The surface that this antibody Fv covers on the PB1 domain of human protein kinase C zeta consists mainly of a helix rich in acidic residues and the polar loop that follows it.

Target sequence: RVRLKAHYGGDIFITSVDAATTFEELCEEVRDMCRLHQQHPLTLKWVDSEGDPCTVSSQMELEEAFRLARQCRDEGLIIHVFPS

Starting heavy-chain and light-chain variable domains: VH: QVQLVQSGAEVKKPGASVKVSCKGSGYNFDRGSLHWVRQAPGQRLEWIGEINLKYGKTYYNQKFKGRVTLTVDISASTAYMELSSLRSEDTAVYYCARWFWQDGDKDLTFVWGQGTLVTVSS VL: DVVMTQSPLSLPVTPGEPASISCRSSQSLLNDNGDTFLNWYLQKPGQSPQLLIYGVSNRASGVPDRFSGSGSGTDFTLKISRVEAEDVGVYYCMQNSKTPYTFGQGTKVEIK

Predicted starting complex, target first:
């Protein structure tokens, strides 16, 4: 399982997801955790090792974010949530 | 493909209870919310409530609170709606349904079960 | 509860012509975040409902671009630019903003 910290509205929400979780499943977990409306599209950005916000909008980008997060100390994934 | 398959039609007497099942397939049935909606003959659709599949948290239309119980069995990929103290006006088709995002969270649909006719007659 | 009122309740149409359905809510559906959760569904004869439009104007997956939604506050419209025979059925608006979520009476669209 991978630790997920989701930042939304000045709050931090913490959960765990399986490393095999799809991007769509991750967004569903985030909507539940942040109590966002089920039909709300999301914009997710994770902070890379240089402090830069990087959009995650596909399965490939999510897998890359997991890979890079493991390289940097494996503290889990930090994501900023923006309902569009 | 994503499907919700419901249990078969039921005939009940007033005062009885009914339990309708909704089995999910084609995706992981372990997060998100499942809604229950009914449609009495010649009437508009009516929202009954919802249950979060991972945490089991329920939200009910207050009209039905006290008579409706929503549950889920994650290991069976099946959700249930139980309605007690049935009345003739509870005769309706009962649907389960859920929001479903796909294609990188860009395409949205609302997936419905096929419906379960519950008839309440004396 | 938010009451949803549709007009007309019956809409005979000729294929190839436009159609328009109105939906009015008893309360504003605009929330403090600027979001409005107004959906349109089509229930074809003998079938479960299917989502056409969500969030006022967004087409659901696989829905043709002849369907469009508009409106704000309490007044909403579904338009079909050119009706096809497969478009017959009952159209429902639904508010998904305030519990309990509520539906309109339905508009029966049929070929005349």
């Amino acid at each position: 399982r991978v630790r997920l910290k989701a930042h939304y509205g000045g709050d931090i929400f913490i959960t765990s997801v399986d490393a095999a979780t799809t991007f769509e499943e991750l967004c569903e977990e985030v909507r539940d955790m942040c109590r966002l409306h089920q039909q709300h599209p999301l914009t997710l950005k994770w902070v890379d090792s240089e402090g830069d916000p990087c959009t995650v909008s596909s399965q490939m980008e999510l897998e890359e974010a997991f890979r890079l997060a493991r390289q940097c100390r494996d503290e889990g994934l930090i994501i900023h949530v923006f309902p569009s | 493909q994503v499907q919700l398959v419901q249990s078969g039609a039921e005939v009940k007497k007033p005062g009885a209870s009914v339990k309708v099942s909704c089995k999910g397939s084609g995706y992981n049935f372990d997060r998100g919310s499942l809604h229950w909606v009914r449609q009495a003959p010649g009437q508009r659709l009516e929202w009954i409530g919802e249950i979060n599949l991972k945490y089991g948290k329920t939200y009910y239309n207050q009209k039905f609170k006290g008579r409706v119980t929503l549950t889920v069995d994650i290991s069976a990929s099946t959700a249930y709606m139980e309605l007690s103290s049935l009345r003739s006006e509870d005769t309706a088709v009962y649907y389960c349904a859920r929001w479903f995002w796909q294609d990188g969270d860009k395409d949205l649909t609302f997936v419905w079960g096929q419906g379960t006719l519950v008839t309440v007659s004396s | 509860d938010v009451v949803m009122t549709q007009s007309p309740l019956s809409l005979p149409v000729t294929p190839g012509e436009p159609a328009s359905i109105s939906c009015r809510s008893s309360q504003s559906l605009l929330n403090d975040n600027g979001d409005t959760f107004l959906n349109w569904y089509l229930q074809k004869p003998g079938q479960s409902p299917q989502l056409l439009i969500y969030g006022v104007s967004n087409r659901a997956s696989g829905v043709p671009d002849r369907f469009s939604g508009s409106g704000s506050g309490t007044d909403f419209t579904l338009k079909i630019s050119r009706v096809e025979a497969e478009d017959v059925g009952v159209y429902y608006c639904m508010q998904n903003s305030k519990t309990p979520y509520t539906f309109g009476q339905g508009t029966k669209v049929e070929i005349k």

All structures and outcomes here are computed predictions, not measurements. Numbering runs sequentially along each chain and follows no antibody scheme. Each candidate is made from, and compared with, the best design so far, called the parent.

In the starting model, heavy-chain Lys54, Arg98 and Asp105 form salt bridges with Glu29, Glu28 and Arg31 of the target helix, respectively. Heavy-chain Trp99 and Trp101 and light-chain Phe37 lie against the target loop, between His37 and Pro41.

Under the heavy-chain Trp99Pro variant, interaction with the target is predicted to be disfavoured. The tryptophan, in CDR-H3, rests on target Gln38 and Gln39, whereas the much smaller proline reaches only Gln38. Heavy-chain Glu50 also loses its hydrogen bond to target Gln38, so poorer coverage of the glutamines is a likely cause.

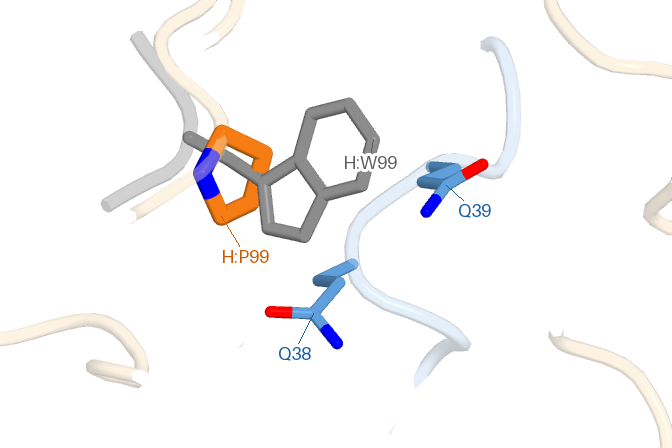
Heavy-chain Trp99Pro, with the old side chain in gray, the new one in orange, and target Gln38 and Gln39 in blue. Dashes in these pictures mark polar contacts in a single prediction; the text counts only contacts that most of the models share.

For binding to the target, light-chain Asp35Tyr is predicted to be strongly detrimental. The aspartate, in CDR-L1, hydrogen-bonds to target His40. A bulky ring may fit poorly in these surroundings, but the candidate cannot be placed reliably on the target, so no new contacts can confirm this.

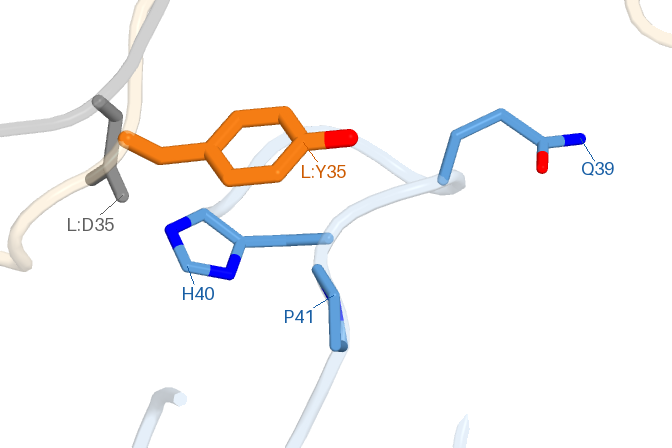
Light-chain Asp35Tyr beside target Gln39, His40 and Pro41.

As for light-chain Asp35Asn + Phe37Leu, the binder is expected to end up binding far worse. The pair removes the charge next to target His40 and the aromatic ring that lies against target His37, Gln39 and His40. The resulting pose is uncertain, and either replacement could be responsible.

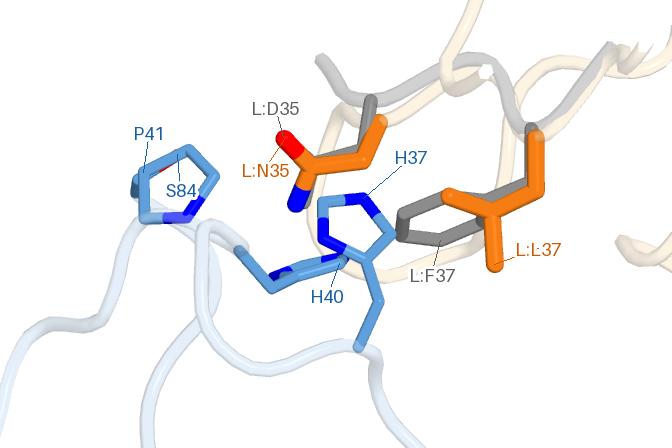
Light-chain Asp35Asn + Phe37Leu with target His37, His40, Pro41 and Ser84, the old binder laid onto the new pose.

Modeling suggests that, upon heavy-chain Asn52Arg + Gln102Glu, the binder loses affinity for the target. In CDR-H2, arginine turns a hydrogen bond with target Asp32 into a salt bridge, while position 102 only grazes target Glu24 in either form. However, hydrogen bonds from heavy-chain Asn28 to target Glu25 and from the heavy-chain Gly32 backbone to target Asp32 disappear, which may outweigh the new charge pairing.

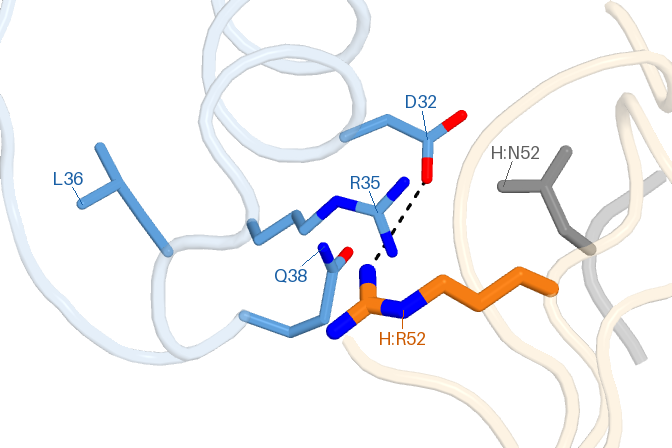
Heavy-chain Asn52Arg near target Asp32, Arg35, Leu36 and Gln38.

With heavy-chain Gly104His, the modelled interaction is essentially unaffected. This CDR-H3 position keeps its backbone hydrogen bond to target Glu24, and the new ring settles against target Phe23, Ser57 and Ser58. Extra contact brings no evident advantage, and glycine stays.

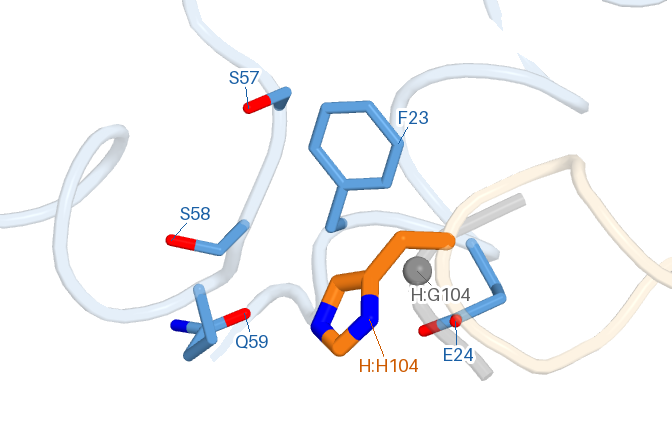
Heavy-chain Gly104His among target Phe23, Glu24, Ser57 and Ser58.

For predicted binding, heavy-chain Asn52Arg + light-chain Asp35Tyr is neutral. The arginine pairs with target Asp32 and hydrogen-bonds to the backbone of target Leu36, while the tyrosine lies on target His40 and Pro41. Heavy-chain His35 and Glu50 lose their hydrogen bonds to target Gln38. Since the tyrosine alone is so damaging, the arginine appears to compensate, though the starting design remains the parent.

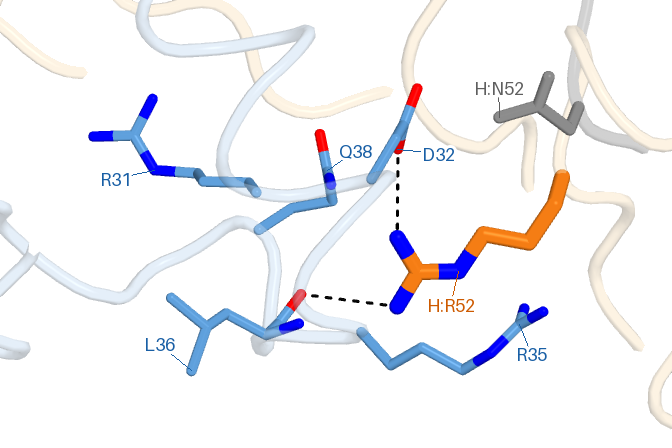
Heavy-chain Asn52Arg with target Arg31, Asp32, Arg35 and Leu36.

As for heavy-chain Ser33Pro + Asn52Arg + Phe110Trp + light-chain Asn58Arg, the binder ends up binding better in the prediction, and this candidate becomes the parent. Proline in CDR-H1 presses on target Gln38, which serine hardly reaches, and heavy-chain Arg52 again pairs with target Asp32. Light-chain Arg58, in CDR-L2, extends to target Pro41. Heavy-chain position 110 has no lasting contact before or after. Because the replacements arrive together, none can take the credit alone.

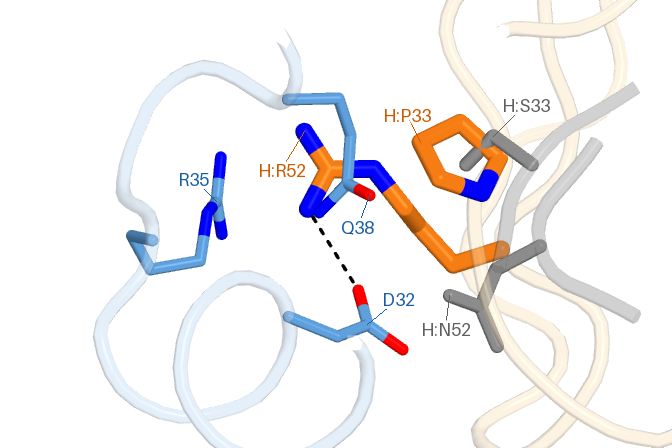
Heavy-chain Asn52Arg + Ser33Pro facing target Asp32, Arg35 and Gln38.

Modeling suggests that, upon heavy-chain Tyr55Val + light-chain Arg58Ile, the binder retains its affinity. Valine gives up the tyrosine's faint contacts with target Thr15, Glu29 and Asp32, and isoleucine fails to reach target Pro41. Neither of the parent's side chains seems essential here, but with no gain the parent stands.

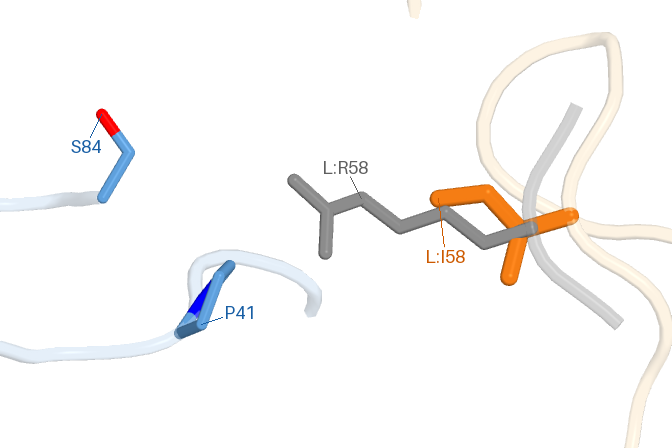
Light-chain Arg58Ile with target Pro41 and Ser84.

Under the heavy-chain Gln102Glu + light-chain Asp35Tyr variant, interaction is predicted to be heavily disfavoured. The pair removes the aspartate that bonds to target His40 and puts an acid near target Glu24. Both could plausibly hurt, but the modelled placement is too doubtful to support an explanation from contacts.

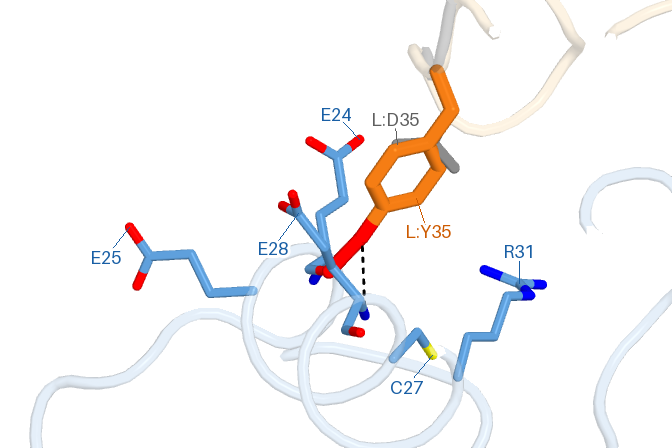
Light-chain Asp35Tyr with target Glu24, Glu25, Glu28 and Arg31, the old binder superimposed on the new pose.

For binding to the target, heavy-chain Pro33Gln is computed to be neutral. Glutamine leans on target Gln38 as proline does, and the neighbouring heavy-chain Gly32 regains its backbone hydrogen bond to target Asp32. The position apparently does not require a rigid ring, although proline is kept.

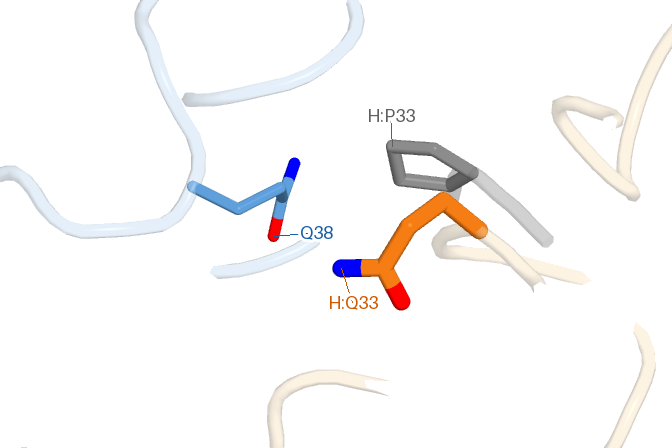
Heavy-chain Pro33Gln next to target Gln38.

As for heavy-chain Arg31Tyr + light-chain Phe37Tyr, the binder is expected to bind about as well as before. Heavy-chain Tyr31 rests on target Glu25, giving up the arginine's contact with target Glu28 and salt bridge to Glu29. Light-chain Tyr37 stays against target His37 and hydrogen-bonds to His40. Heavy-chain Arg98 loses its salt bridge too, but restored hydrogen bonds to target Gln38 may offset the losses. Neither replacement is kept.

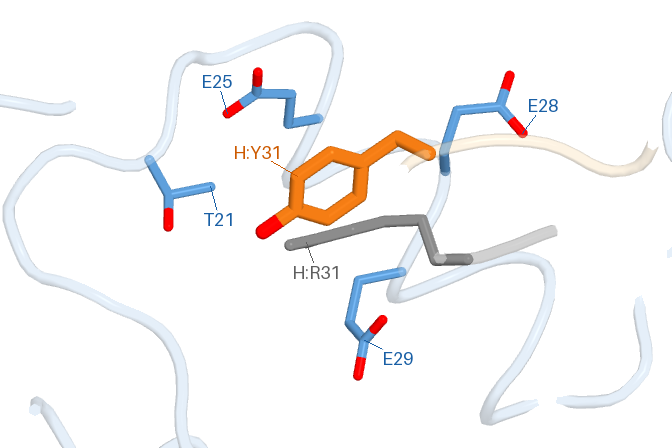
Heavy-chain Arg31Tyr near target Thr21, Glu25, Glu28 and Glu29.

Modeling suggests that, upon light-chain Asp35Tyr alone, the current parent loses affinity. The tyrosine trades the hydrogen bond to target His40 for packing against His40, Pro41 and Ser84, plus a hydrogen bond to that serine. Meanwhile light-chain Tyr54 and Gly55 let go of target Gln39, and light-chain Arg58 leaves target Pro41. The ring may be displacing CDR-L2 without adequate compensation.

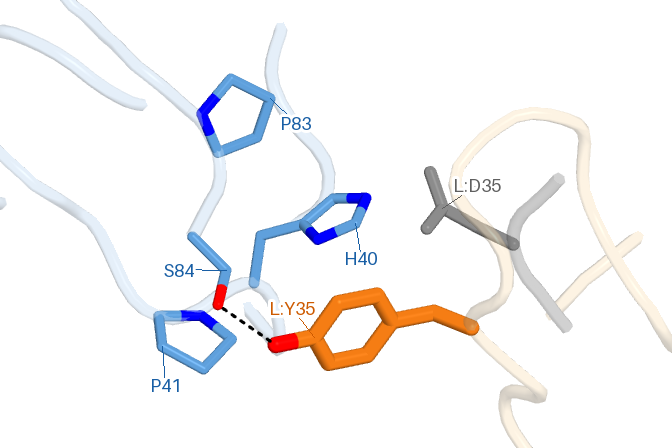
Light-chain Asp35Tyr with target His40, Pro41, Pro83 and Ser84.

Under the heavy-chain Trp99Pro + light-chain Asp35Tyr variant, interaction is predicted to be favoured, and both replacements pass into the parent. The tyrosine covers target His40 and Pro41, the same CDR-L2 contacts vanish, and proline again touches only target Gln38. Now, however, heavy-chain Trp110 packs against target Gln39 and hydrogen-bonds to it.

Only the proline separates this candidate from the previous one. A reasonable inference is that shrinking position 99 lets Trp110 take over at target Gln39. The starting design has phenylalanine at 110, which lacks tryptophan's hydrogen-bond donor, and that may be why the same proline is harmful there.

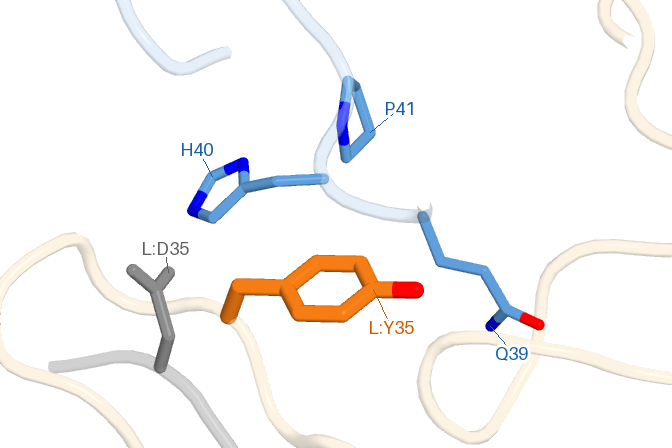
Light-chain Asp35Tyr alongside target Gln39, His40 and Pro41.

For predicted binding, heavy-chain Gln102Glu is neutral. The glutamine merely brushes target Glu24, and glutamate makes no persistent contact. This position seems peripheral in the present parent, which keeps its glutamine.

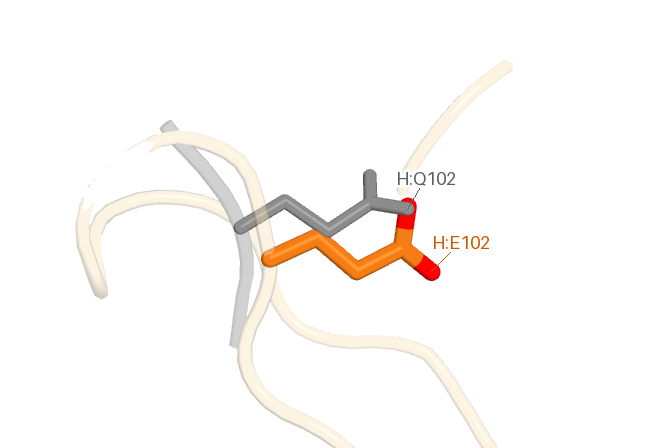
Heavy-chain Gln102Glu, with no target residue close enough to be drawn.

As for heavy-chain His35Gln + Trp101Gln + Asp105Phe + light-chain Phe37Ser, the binder ends up binding far worse in the model. In the parent, His35 hydrogen-bonds to target Gln38, and Trp101 lies across target Arg31, Gln39 and Pro41 while bonding to the Gln38 backbone. Heavy-chain Asp105 pairs with target Arg31, and light-chain Phe37 covers target His37 and His40. Losing so much aromatic and polar complementarity probably explains why no dependable pose emerges, though the individual costs cannot be separated.

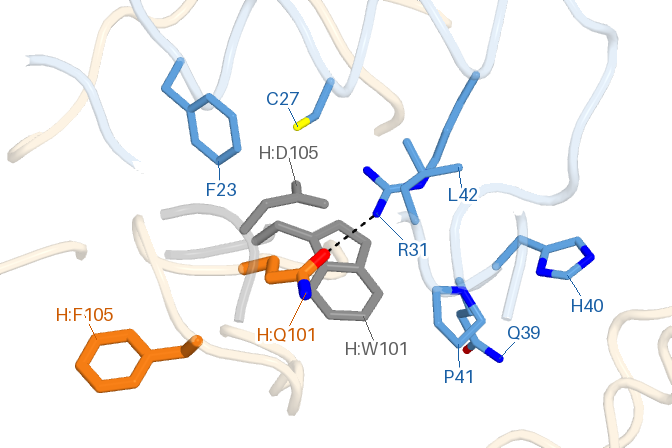
Heavy-chain Trp101Gln + Asp105Phe among target Phe23, Cys27, Arg31, Gln39 and Pro41.

Modeling suggests that, upon light-chain Asn96Ala, the binder keeps its affinity. This CDR-L3 residue hydrogen-bonds to target His37 through its backbone, and alanine preserves that bond, which probably explains the tolerance. The parent is unchanged.

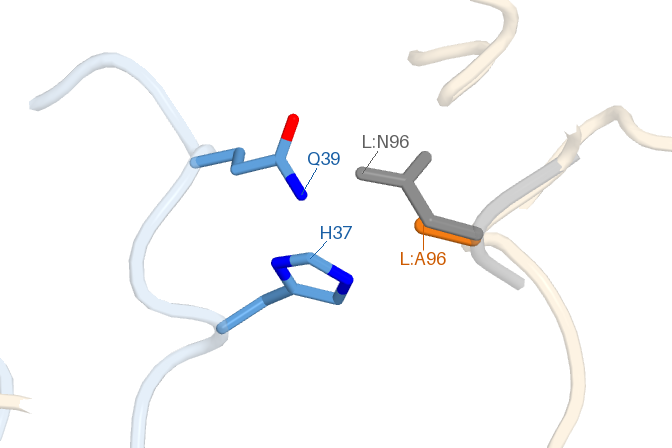
Light-chain Asn96Ala beside target His37 and Gln39.

With heavy-chain Lys57Asp, the computed interaction is favoured, and the candidate becomes the parent. The CDR-H2 lysine has no stable partner, and in some earlier candidates it sits close to the like-charged target Arg35. Aspartate forms a salt bridge with that arginine, plausibly turning repulsion into attraction. Nearby, heavy-chain Tyr55 settles onto target Asp32 and Met33.

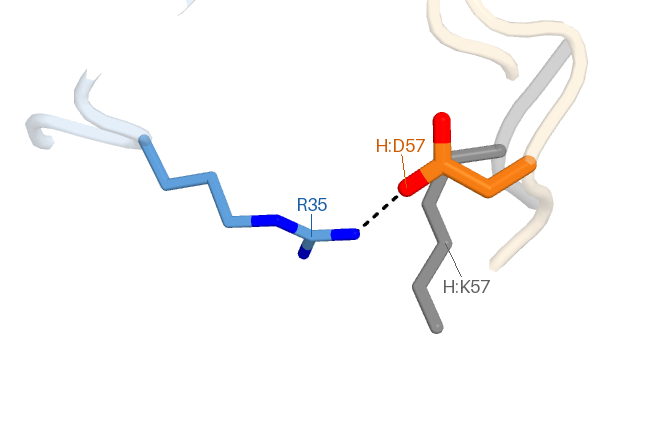
Heavy-chain Lys57Asp and target Arg35, with the old binder laid onto the new pose.

For binding to the target, light-chain Arg58Asn is predicted to be neutral. By now the arginine only skims target Pro41, and the original asparagine makes no sustained contact, so little seems to depend on this position. The parent keeps the arginine.

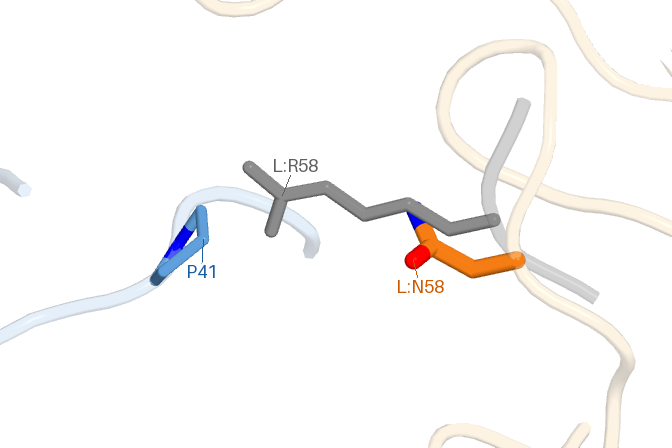
Light-chain Arg58Asn near target Pro41.

The best design of the series carries heavy-chain Ser33Pro + Asn52Arg + Lys57Asp + Trp99Pro + Phe110Trp and light-chain Asp35Tyr + Asn58Arg. It is predicted to bind far better than the starting design, with moderate confidence in the modelled interface.

Its sequence: VH: QVQLVQSGAEVKKPGASVKVSCKGSGYNFDRGPLHWVRQAPGQRLEWIGEIRLKYGDTYYNQKFKGRVTLTVDISASTAYMELSSLRSEDTAVYYCARPFWQDGDKDLTWVWGQGTLVTVSS VL: DVVMTQSPLSLPVTPGEPASISCRSSQSLLNDNGYTFLNWYLQKPGQSPQLLIYGVSRRASGVPDRFSGSGSGTDFTLKISRVEAEDVGVYYCMQNSKTPYTFGQGTKVEIK

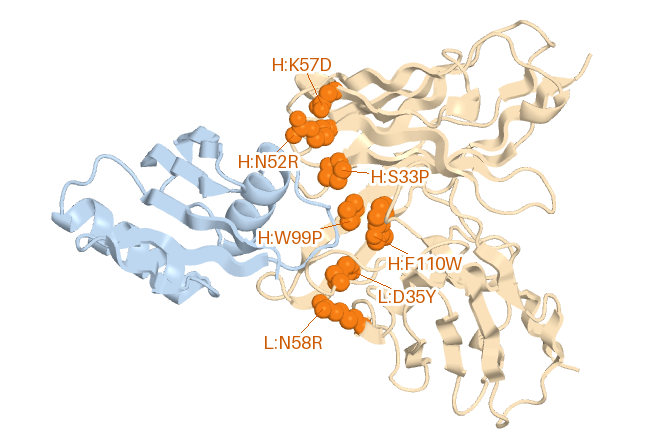
The whole final complex, with the target in pale blue, the binder in pale orange and the side chains that differ from the start as orange spheres.

Along the target helix and just beyond it, the predictions favour matching each local charge. Basic heavy-chain residues at 31, 52, 54 and 98 face target Glu28, Glu29 and Asp32, while aspartates at heavy-chain 105 and 57 meet target Arg31 and Arg35. The evidence is most direct at 57, where an acid is preferred to lysine.

On the target loop, they favour aromatic packing supported by hydrogen bonds. Heavy-chain Trp101 spans helix and loop, an aromatic ring at light-chain 37 covers target His37, and polar heavy-chain His35 and Glu50 bond to target Gln38. Target Gln39 appears to want a tryptophan against it, from either heavy-chain 99 or 110. Heavy-chain 33, 102 and 104 and light-chain 58 and 96 tolerate the single replacements tried.

The predictions argue against stripping heavy-chain His35, Trp101 and Asp105 and light-chain Phe37 together, and against light-chain Asp35Asn + Phe37Leu. They also discourage introducing heavy-chain Pro99 or light-chain Tyr35 alone: these are favoured only as a pair, in a parent that already has heavy-chain Trp110.